# A nanobody against the helical face of a MarR family regulator

The surface covered by this nanobody was largely helical. It joined a stretch near the C-terminus of the target, a MarR family transcriptional regulator from Alphaproteobacteria, to a mostly nonpolar patch formed by residues earlier in the chain. The target sequence may represent just one domain of the protein. All structures, and the effect of every sequence change, were computed rather than measured.

Target sequence: MHMLGRLRAKHFYTPVMADRAMDVMLSLFVGELQSSPVSDTALAVGNMLSPEEATAVIDRLVQAGLVAVSGEEPERRTVGLTPLGSARMRSYVSDYPDV

Starting nanobody: QVQLQESGGGLVQPGGSLRLSCAASGRISSKSLMSWFRQAPGKEREFVAVAGRGGADTFYADSVQGRFTVSRDDAKNTVYLQMNSLKPEDTAVYYCAIFNGRSVFDPPDYWGQGTQVTVSA

Modelled complex:
């Protein structure tokens, strides 16, 4: 049981990446609850990430099946939770109510 | 250790219906998510549907929304997938999977062996 948690899926193998990924997921969860689309630019600014850092986090979350990017226009892409991402976040917040 | 047993796959014509089930043996978390994934030949495994206990947190992939219904019987630790209006592109091996851990980022803790669904004229 320990091995997958310690190795993690290759998407999130460092503590810094995991912290950034959770911050992005929380931002997207809030956006979902408010029915407010969230752009990749807004995610970067709101989480104090460079464009490169935000892209890296979002790409990892897409690879994990938790996040989807929609829209074909540059700099106007929206980012949202996938159905799996929504389910995982709802389960997560019920275990950690102050998040 | 949890073991998952899928059943209900088969051959069906386009527009037809199938009901998959997956029973979990062993103890699963009160916060578990029971889910369905599928894998078509030559493609990556993809998410289909997920249900939490009591039917909470029920979500579907866009490609199946409105056609598939996931449900679970928590007393039996069993998840079901009712598949209606089946299309040839639904042809795949369907896998049951459980998210039993606490990390949002961890993959499913348990996988079943899969059941073949074939939609063909």
């Amino acid at each position: 049981m320990h091995m997958l948690g310690r190795l993690r899926a290759k998407h999130f193998y460092t503590p810094v990446m995991a912290d950034r990924a959770m911050d992005v997921m929380l931002s997207l969860f809030v956006g979902e609850l408010q029915s407010s689309p969230v752009s990749d630019t807004a995610l970067a600014v709101g989480n104090m990430l460079s464009p490169e850092e935000a892209t890296a986090v979002i790409d990892r979350l897409v690879q994990a099946g938790l996040v989807a990017v929609s829209g074909e226009e540059p700099e106007r892409r929206t980012v949202g939770l996938t159905p799996l991402g929504s389910a995982r976040m709802r389960s997560y917040v019920s275990d950690y109510p102050d998040v | 250790q949890v073991q998952l047993q899928e059943s209900g796959g088969g051959l069906v014509q386009p527009g037809g219906s199938l009901r998959l089930s997956c029973a979990a043996s062993g103890r699963i978390s009160s916060k578990s998510l029971m889910s369905w994934f599928r894998q078509a030949p030559g493609k990556e495994r993809e998410f289909v549907a997920v249900a939490g206990r009591g039917g909470a947190d029920t979500f579907y992939a866009d490609s199946v929304q409105g056609r598939f219904t996931v449900s679970r019987d928590d007393a039996k630790n069993t998840v079901y997938l009712q598949m209606n209006s089946l299309k040839p592109e639904d042809t795949a091996v369907y896998y049951c999977a459980i998210f039993n851990g606490r990390s949002v980022f961890d993959p499913p803790d348990y996988w079943g062996q899969g059941t073949q669904v074939t939609v063909s004229a």

Residues are numbered sequentially along each chain, without an antibody numbering scheme. In the starting model, the binder's Leu33, Phe47, Phe59 and Phe99 lay along the target helix that runs from Pro83 through Ser91. The CDR3 loop hydrogen-bonded through its backbone to the target's Arg88 and reached the nonpolar patch around Met22. Each step applied one or more swaps to the best design so far, called the parent, and was judged against it.

## CDR3 and the neighbouring CDR2 positions

The first step was D106R, in CDR3, where the binder's Asp106 formed a backbone hydrogen bond to the target's Arg88. Predicted binding was essentially unchanged, and the parent was retained. Arginine made the same bond, which probably explains why reversing the charge mattered so little: the contact ran through the main chain.

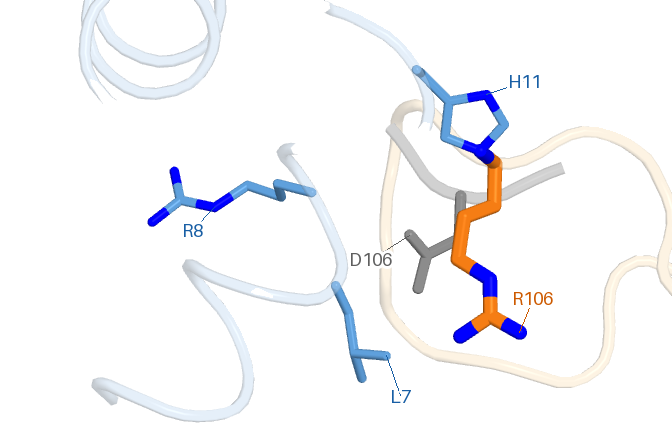
D106R beside the target's Leu7, Arg8 and His11, with the old side chain in gray, the new one in orange and target residues in blue. Throughout, dashed lines are the polar contacts of just the one model drawn; the text goes by what most predictions agree on, which may be fewer bonds.

The next step combined D57W and V104D. The binder's Asp57, in CDR2, rested against the target's Arg90, while Val104 sat among Met22, Arg88, Met89 and Tyr92 and made a backbone hydrogen bond to Arg88. The pair was disfavored by the calculation and discarded. No reliable placement of the binder emerged. Burying a carboxylate among methionines and an aromatic ring would be costly, but the bulky tryptophan could also have been responsible.

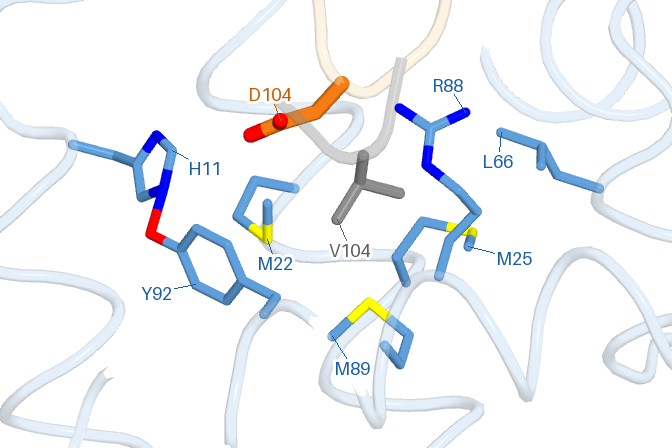
V104D among target residues including Met22, Arg88, Met89 and Tyr92.

F99Y added a hydroxyl to a CDR3 ring that lay against the target's Leu84 and Arg88. Predicted affinity held level, so the swap was not adopted. Tyrosine kept both neighbours, suggesting that the ring supplied what this site needed. A salt bridge also appeared between the binder's Lys31 and the target's Asp95, without evident benefit.

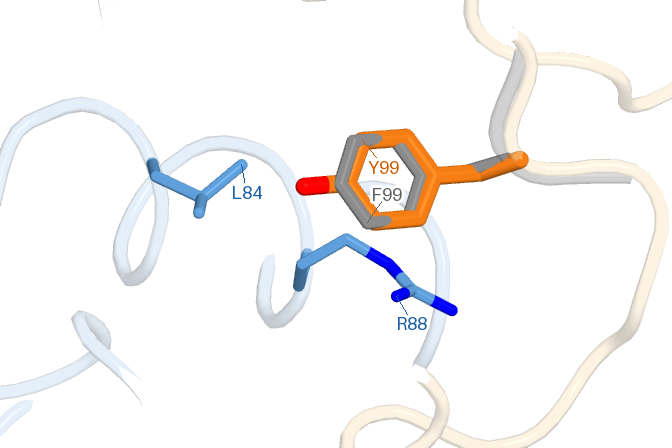
F99Y with the target's Leu84 and Arg88.

V50I and F105Y were then introduced together. The binder's Val50 only grazed the target's Ala87, whereas Phe105 was surrounded by Phe12, Ala21, Met22, Met25, Leu61 and Leu66. The variant came out about even in the prediction, and the parent stood. Ile50 made fuller contact with Ala87. Tyr105 kept Phe12, Ala21 and Leu61 and hydrogen-bonded to the backbone of Met22, but no longer lay against Met25 or Leu66. Gains and losses may have cancelled, or both swaps may have been neutral.

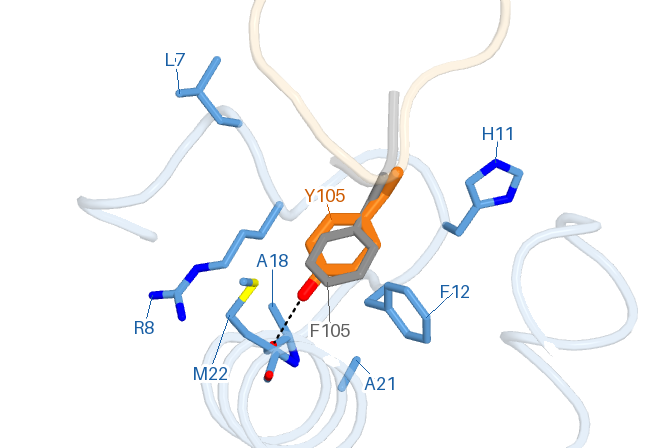
F105Y near target residues including Phe12, Ala18, Ala21 and Met22.

The following step paired D57N with V104P, replacing the aspartate beside the target's Arg90 and the valine enclosed by Met22, Arg88, Met89 and Tyr92. This combination was predicted to strengthen binding and became the parent. Asn57 and Pro104 kept the same partners, including the backbone bond to Arg88, so the contacts did not explain the gain. Proline may have stiffened the loop in a suitable shape while preserving a nonpolar surface, although its contribution could not be separated from that of the asparagine.

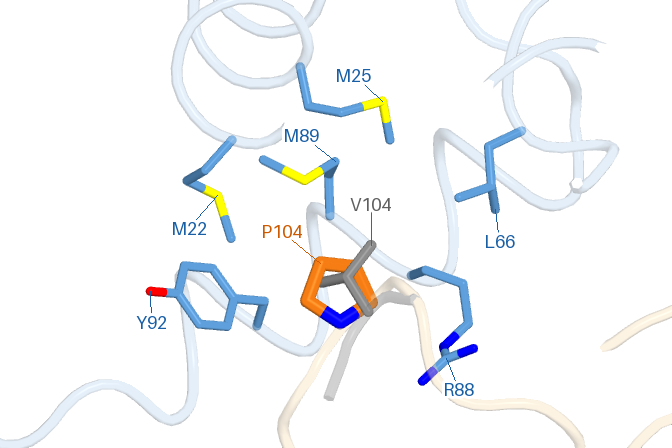
V104P with the surrounding target residues, among them Met22, Arg88, Met89 and Tyr92.

## From Leu84 to Asp95 on the target

F99A cut the binder's ring against Leu84 and Arg88 back to a methyl group. Predicted affinity fell sharply, and the swap was rejected. The model no longer settled on a dependable complex. Alanine presumably could not cover the leucine and the long aliphatic stem of the arginine as the ring had done.

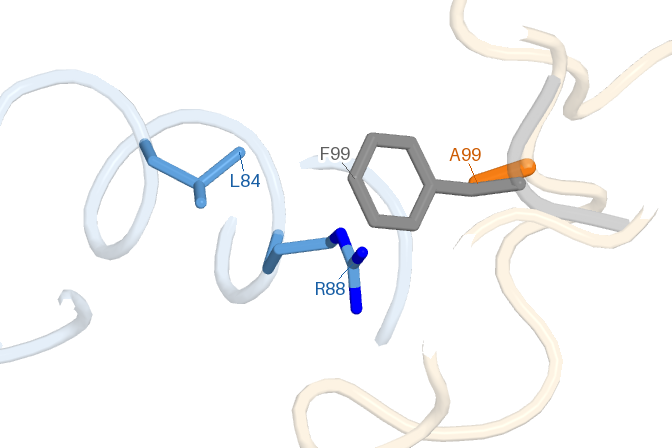
F99A facing the target's Leu84 and Arg88.

F99V replaced the same ring, still bridging Leu84 and Arg88 in the parent, with a branched aliphatic group. This variant came out far behind in the prediction and was also dropped. Its binding mode was again uncertain. Hydrophobic character alone therefore seemed insufficient: the earlier tolerance of tyrosine pointed to a need for the reach or flat face of an aromatic ring.

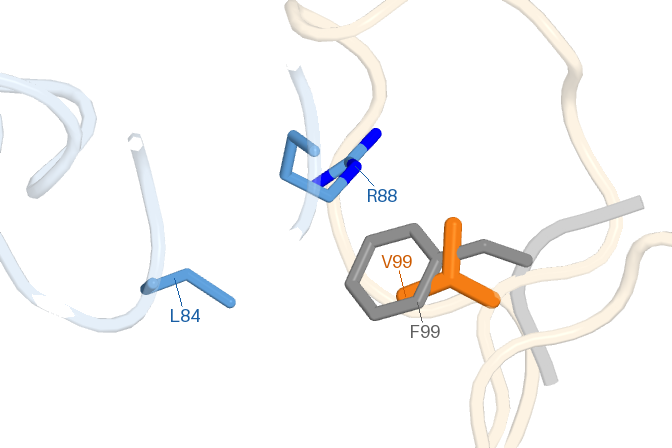
F99V alongside the target's Leu84 and Arg88.

R102F changed a CDR3 arginine that lightly brushed the target's Tyr92, Asp95 and Tyr96. The calculation showed no clear preference, leaving the parent in place. Phenylalanine instead met the target's Leu7. The exchange of a few glancing contacts for a nonpolar one suggested a peripheral position with room for different side chains.

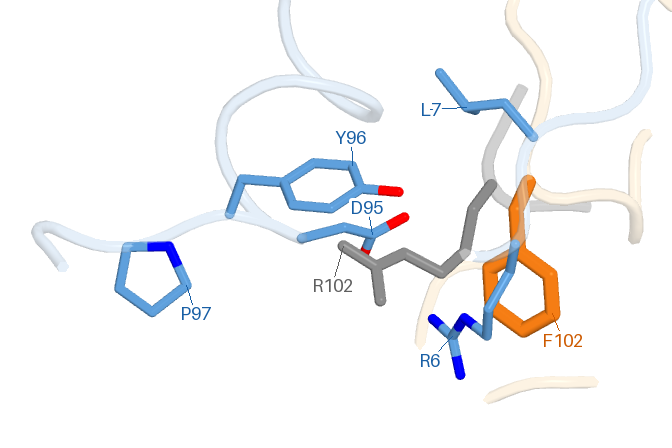
R102F with target residues including Leu7, Asp95 and Tyr96.

In CDR1, K31S shortened a lysine that leaned on the target's Asp95 and made a backbone hydrogen bond to Ser91. Predicted binding stayed much the same, and lysine was retained. Serine preserved the bond to Ser91 but lost touch with Asp95, implying that the long, charged side chain had added little.

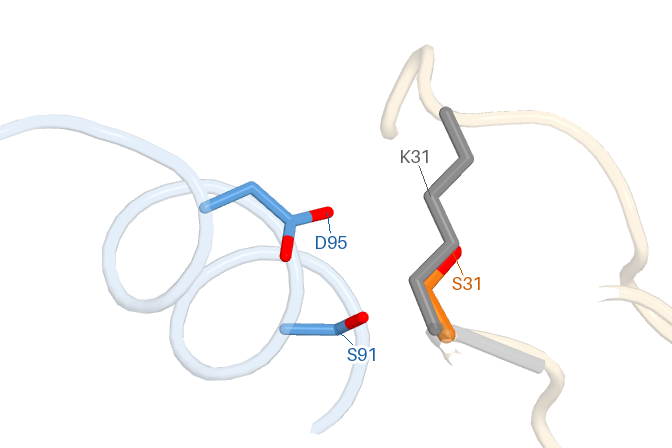
K31S next to the target's Ser91 and Asp95.

The next step joined L33I and P104N. The binder's Leu33 lay across the target's Ala87, Arg88 and Ser91, and Pro104 occupied the site lined by Met22, Arg88, Met89 and Tyr92. Together the swaps were predicted to weaken binding greatly, and neither was kept. No trustworthy arrangement was obtained. Asparagine, like the earlier aspartate, put a polar group in a mostly nonpolar site, but isoleucine's branch near the backbone might equally have spoiled the fit against the helix.

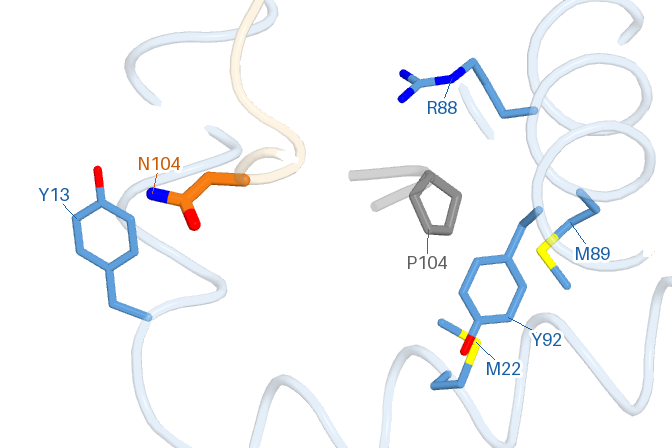
P104N, laid onto the earlier design's pose, with target residues including Met22, Arg88, Met89 and Tyr92.

F99Y was then applied to the parent carrying Asn57 and Pro104, in which Phe99 still contacted Leu84 and Arg88. Predicted affinity scarcely moved, and phenylalanine stayed. Tyrosine once more covered both target residues. Its tolerance in both backgrounds supported the inference that the ring mattered and the hydroxyl was incidental.

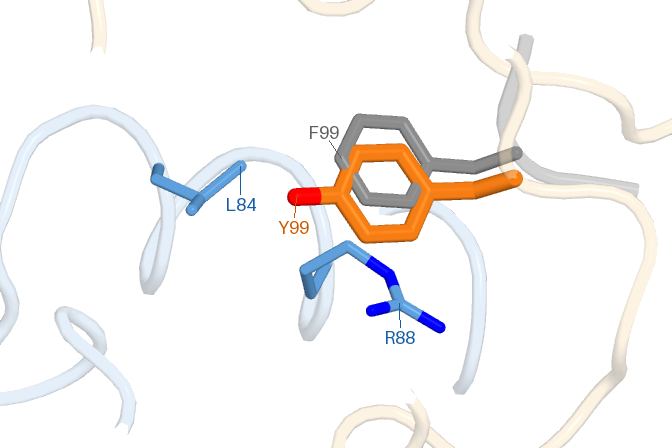
F99Y in the newer parent, against the target's Leu84 and Arg88.

## CDR2 opposite Ala87

V50F placed an aromatic ring where the binder's valine just reached the target's Ala87. Predicted binding was reduced, and the variant was set aside. The calculation gave no convincing docking of the two chains. Since isoleucine had been accommodated here, albeit alongside another swap, the space may have admitted a modest enlargement but not a rigid ring.

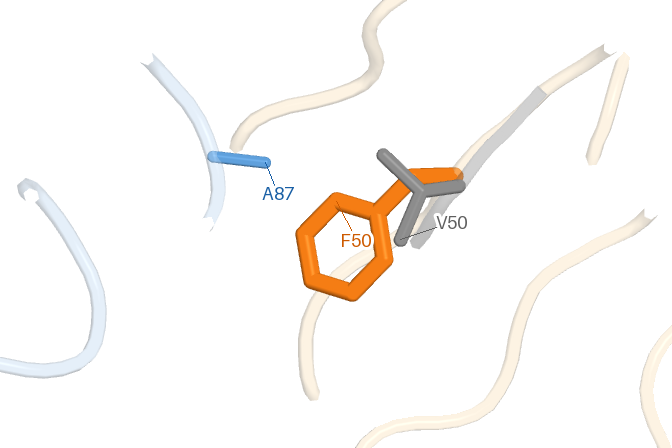
V50F, laid onto the earlier design's pose, opposite the target's Ala87.

G52L added a side chain at a nearby CDR2 glycine that had no consistent contact with the target. The swap was favored by the calculation and carried forward. Leu52 settled against the target's Ala87, Arg90 and Ser91. It probably filled vacant space over the small alanine and serine side chains, while the aliphatic part of the arginine offered further nonpolar surface.

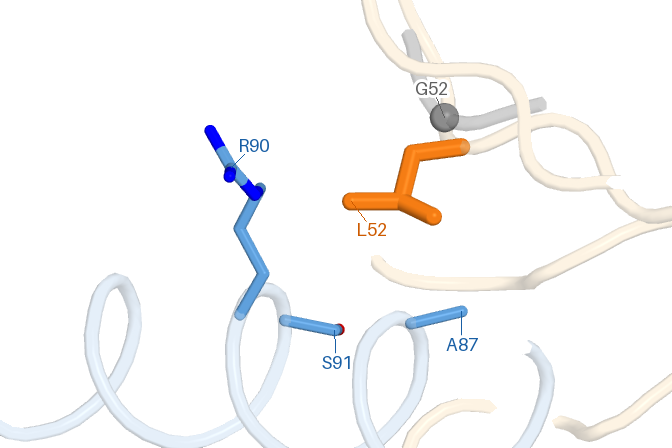
G52L with the target's Ala87, Arg90 and Ser91.

## The CDR3 tip and its flanks

F105L exchanged an aromatic side chain for an aliphatic one at a position that, in this parent, touched the target's Ala21, Met22, Met25, Leu61 and Leu66. Predicted affinity rose, and the variant became the parent. Leu105 kept Ala21 and Met22, met Phe12 and Ala18, and gave up Met25, Leu61 and Leu66. The smaller, more flexible side chain may have fitted the Phe12 and Ala18 side of the patch more comfortably than either ring, though the contacts alone did not establish why it was preferred.

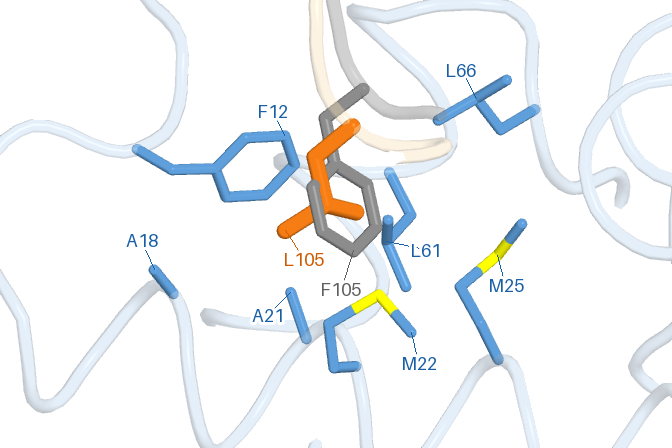
F105L among the target's Phe12, Ala18, Ala21, Met22, Met25, Leu61 and Leu66.

S29F and R102P followed as a pair. The binder's Ser29, in CDR1, had no regular target partner, while Arg102 now lay against the target's Asp95, formed a salt bridge with it and hydrogen-bonded to Tyr96. Predicted binding was about unchanged, so the parent remained. Phe29 found no steady partner either, and Pro102 only skimmed Tyr92. Unless the swaps compensated for each other, the arginine's polar contacts were worth little, as often happens where water can compete for them.

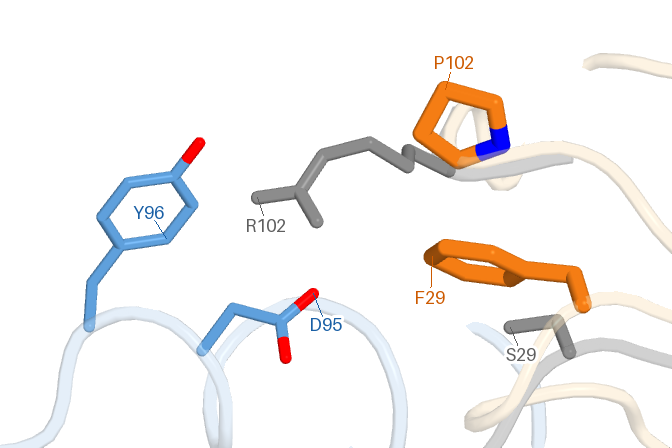
R102P, from the variant that also carried S29F, near the target's Asp95 and Tyr96.

G101Y introduced a large side chain at a CDR3 glycine in marginal contact with the target's Arg88. The variant came out behind in the prediction and was not kept. Tyrosine made similarly faint contact with Arg88. Elsewhere, the binder's Phe47 gained the target's Pro83, but Leu33 lost Ala87 and Arg88. This pattern suggested that the binder had shifted on the helix, perhaps because the loop needed glycine's small size or backbone freedom.

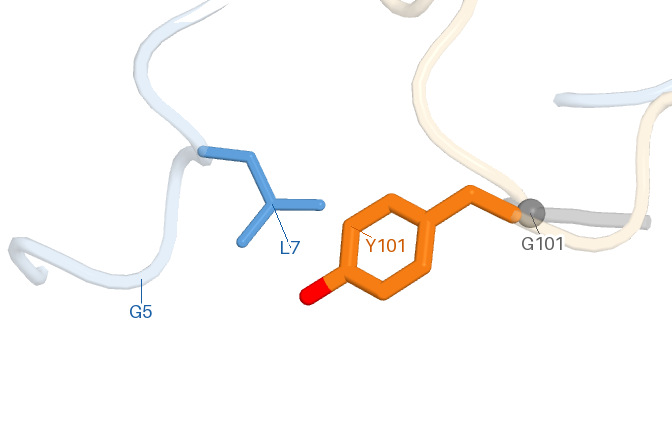
G101Y with the target's Gly5 and Leu7.

P107L replaced a CDR3 proline that rested on the target's Ala9. The swap was predicted to weaken binding, and proline was retained. Leucine made no persistent target contact. Although the binder's Lys31 regained its backbone bond to Ser91, Leu33 lost Ala87, Phe99 lost Leu84, and Ser103 lost its backbone bond to Arg88. Such scattered changes suggested that the proline had helped to hold CDR3 in shape.

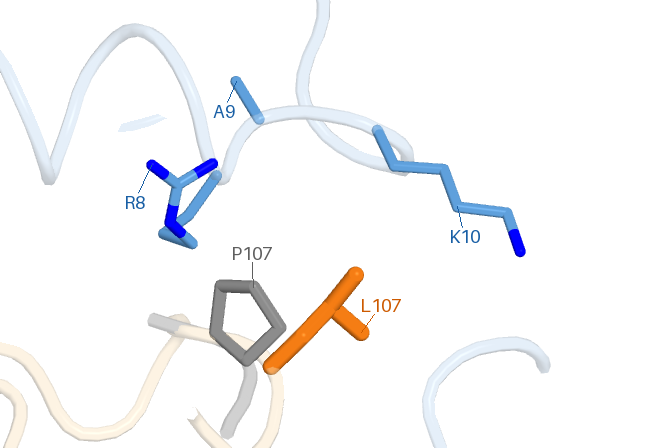
P107L beside the target's Arg8, Ala9 and Lys10.

## The assembled interface

The best design carried D57N, V104P, G52L and F105L. Its predicted binding was much improved over the starting nanobody, and its interface was modelled with confidence.

Final nanobody: QVQLQESGGGLVQPGGSLRLSCAASGRISSKSLMSWFRQAPGKEREFVAVALRGGANTFYADSVQGRFTVSRDDAKNTVYLQMNSLKPEDTAVYYCAIFNGRSPLDPPDYWGQGTQVTVSA

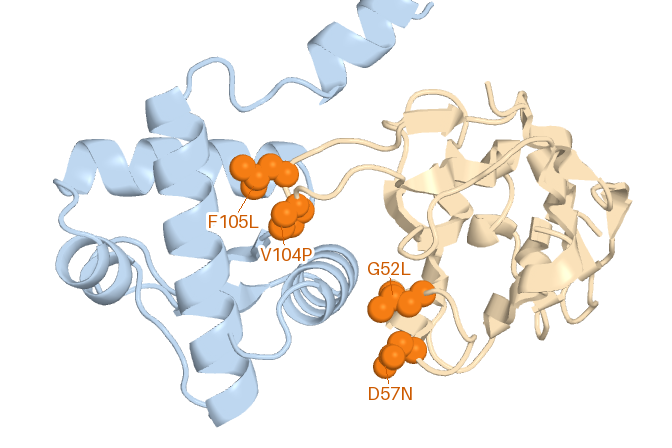
The final complex, with the target in pale blue, the binder in pale orange and the side chains that differ from the start as orange spheres.

## What the target asks of a binder

The predictions favored nonpolar coverage of the target helix from Pro83 to Ser91. Leu84 and Arg88 called for an aromatic ring at binder position 99, either phenylalanine or tyrosine, and leucine at 52 suited the space over Ala87, Arg90 and Ser91. The binder's Leu33, Phe47 and Phe59 completed this cover, although none was tested alone.

Arg88 also served as the hydrogen-bonding partner for the CDR3 backbone at positions 103, 104 and 106. The best designs placed a compact nonpolar residue at 104, against Met22, Met89 and Tyr92, with proline favored in combination with Asn57. At 105, leucine was preferred to phenylalanine and lay against Phe12, Ala18, Ala21 and Met22. Gly101 and Pro107 appeared worth preserving, probably for the shape of the loop, whereas the charged side chains at 31, 102 and 106 could be replaced with little predicted effect.

The calculations argued against small side chains at 99, an aromatic ring at 50, bulk at 101 and loss of the proline at 107. Polar residues at 104 also looked best avoided, with the reservation that each had been tried only alongside a second swap.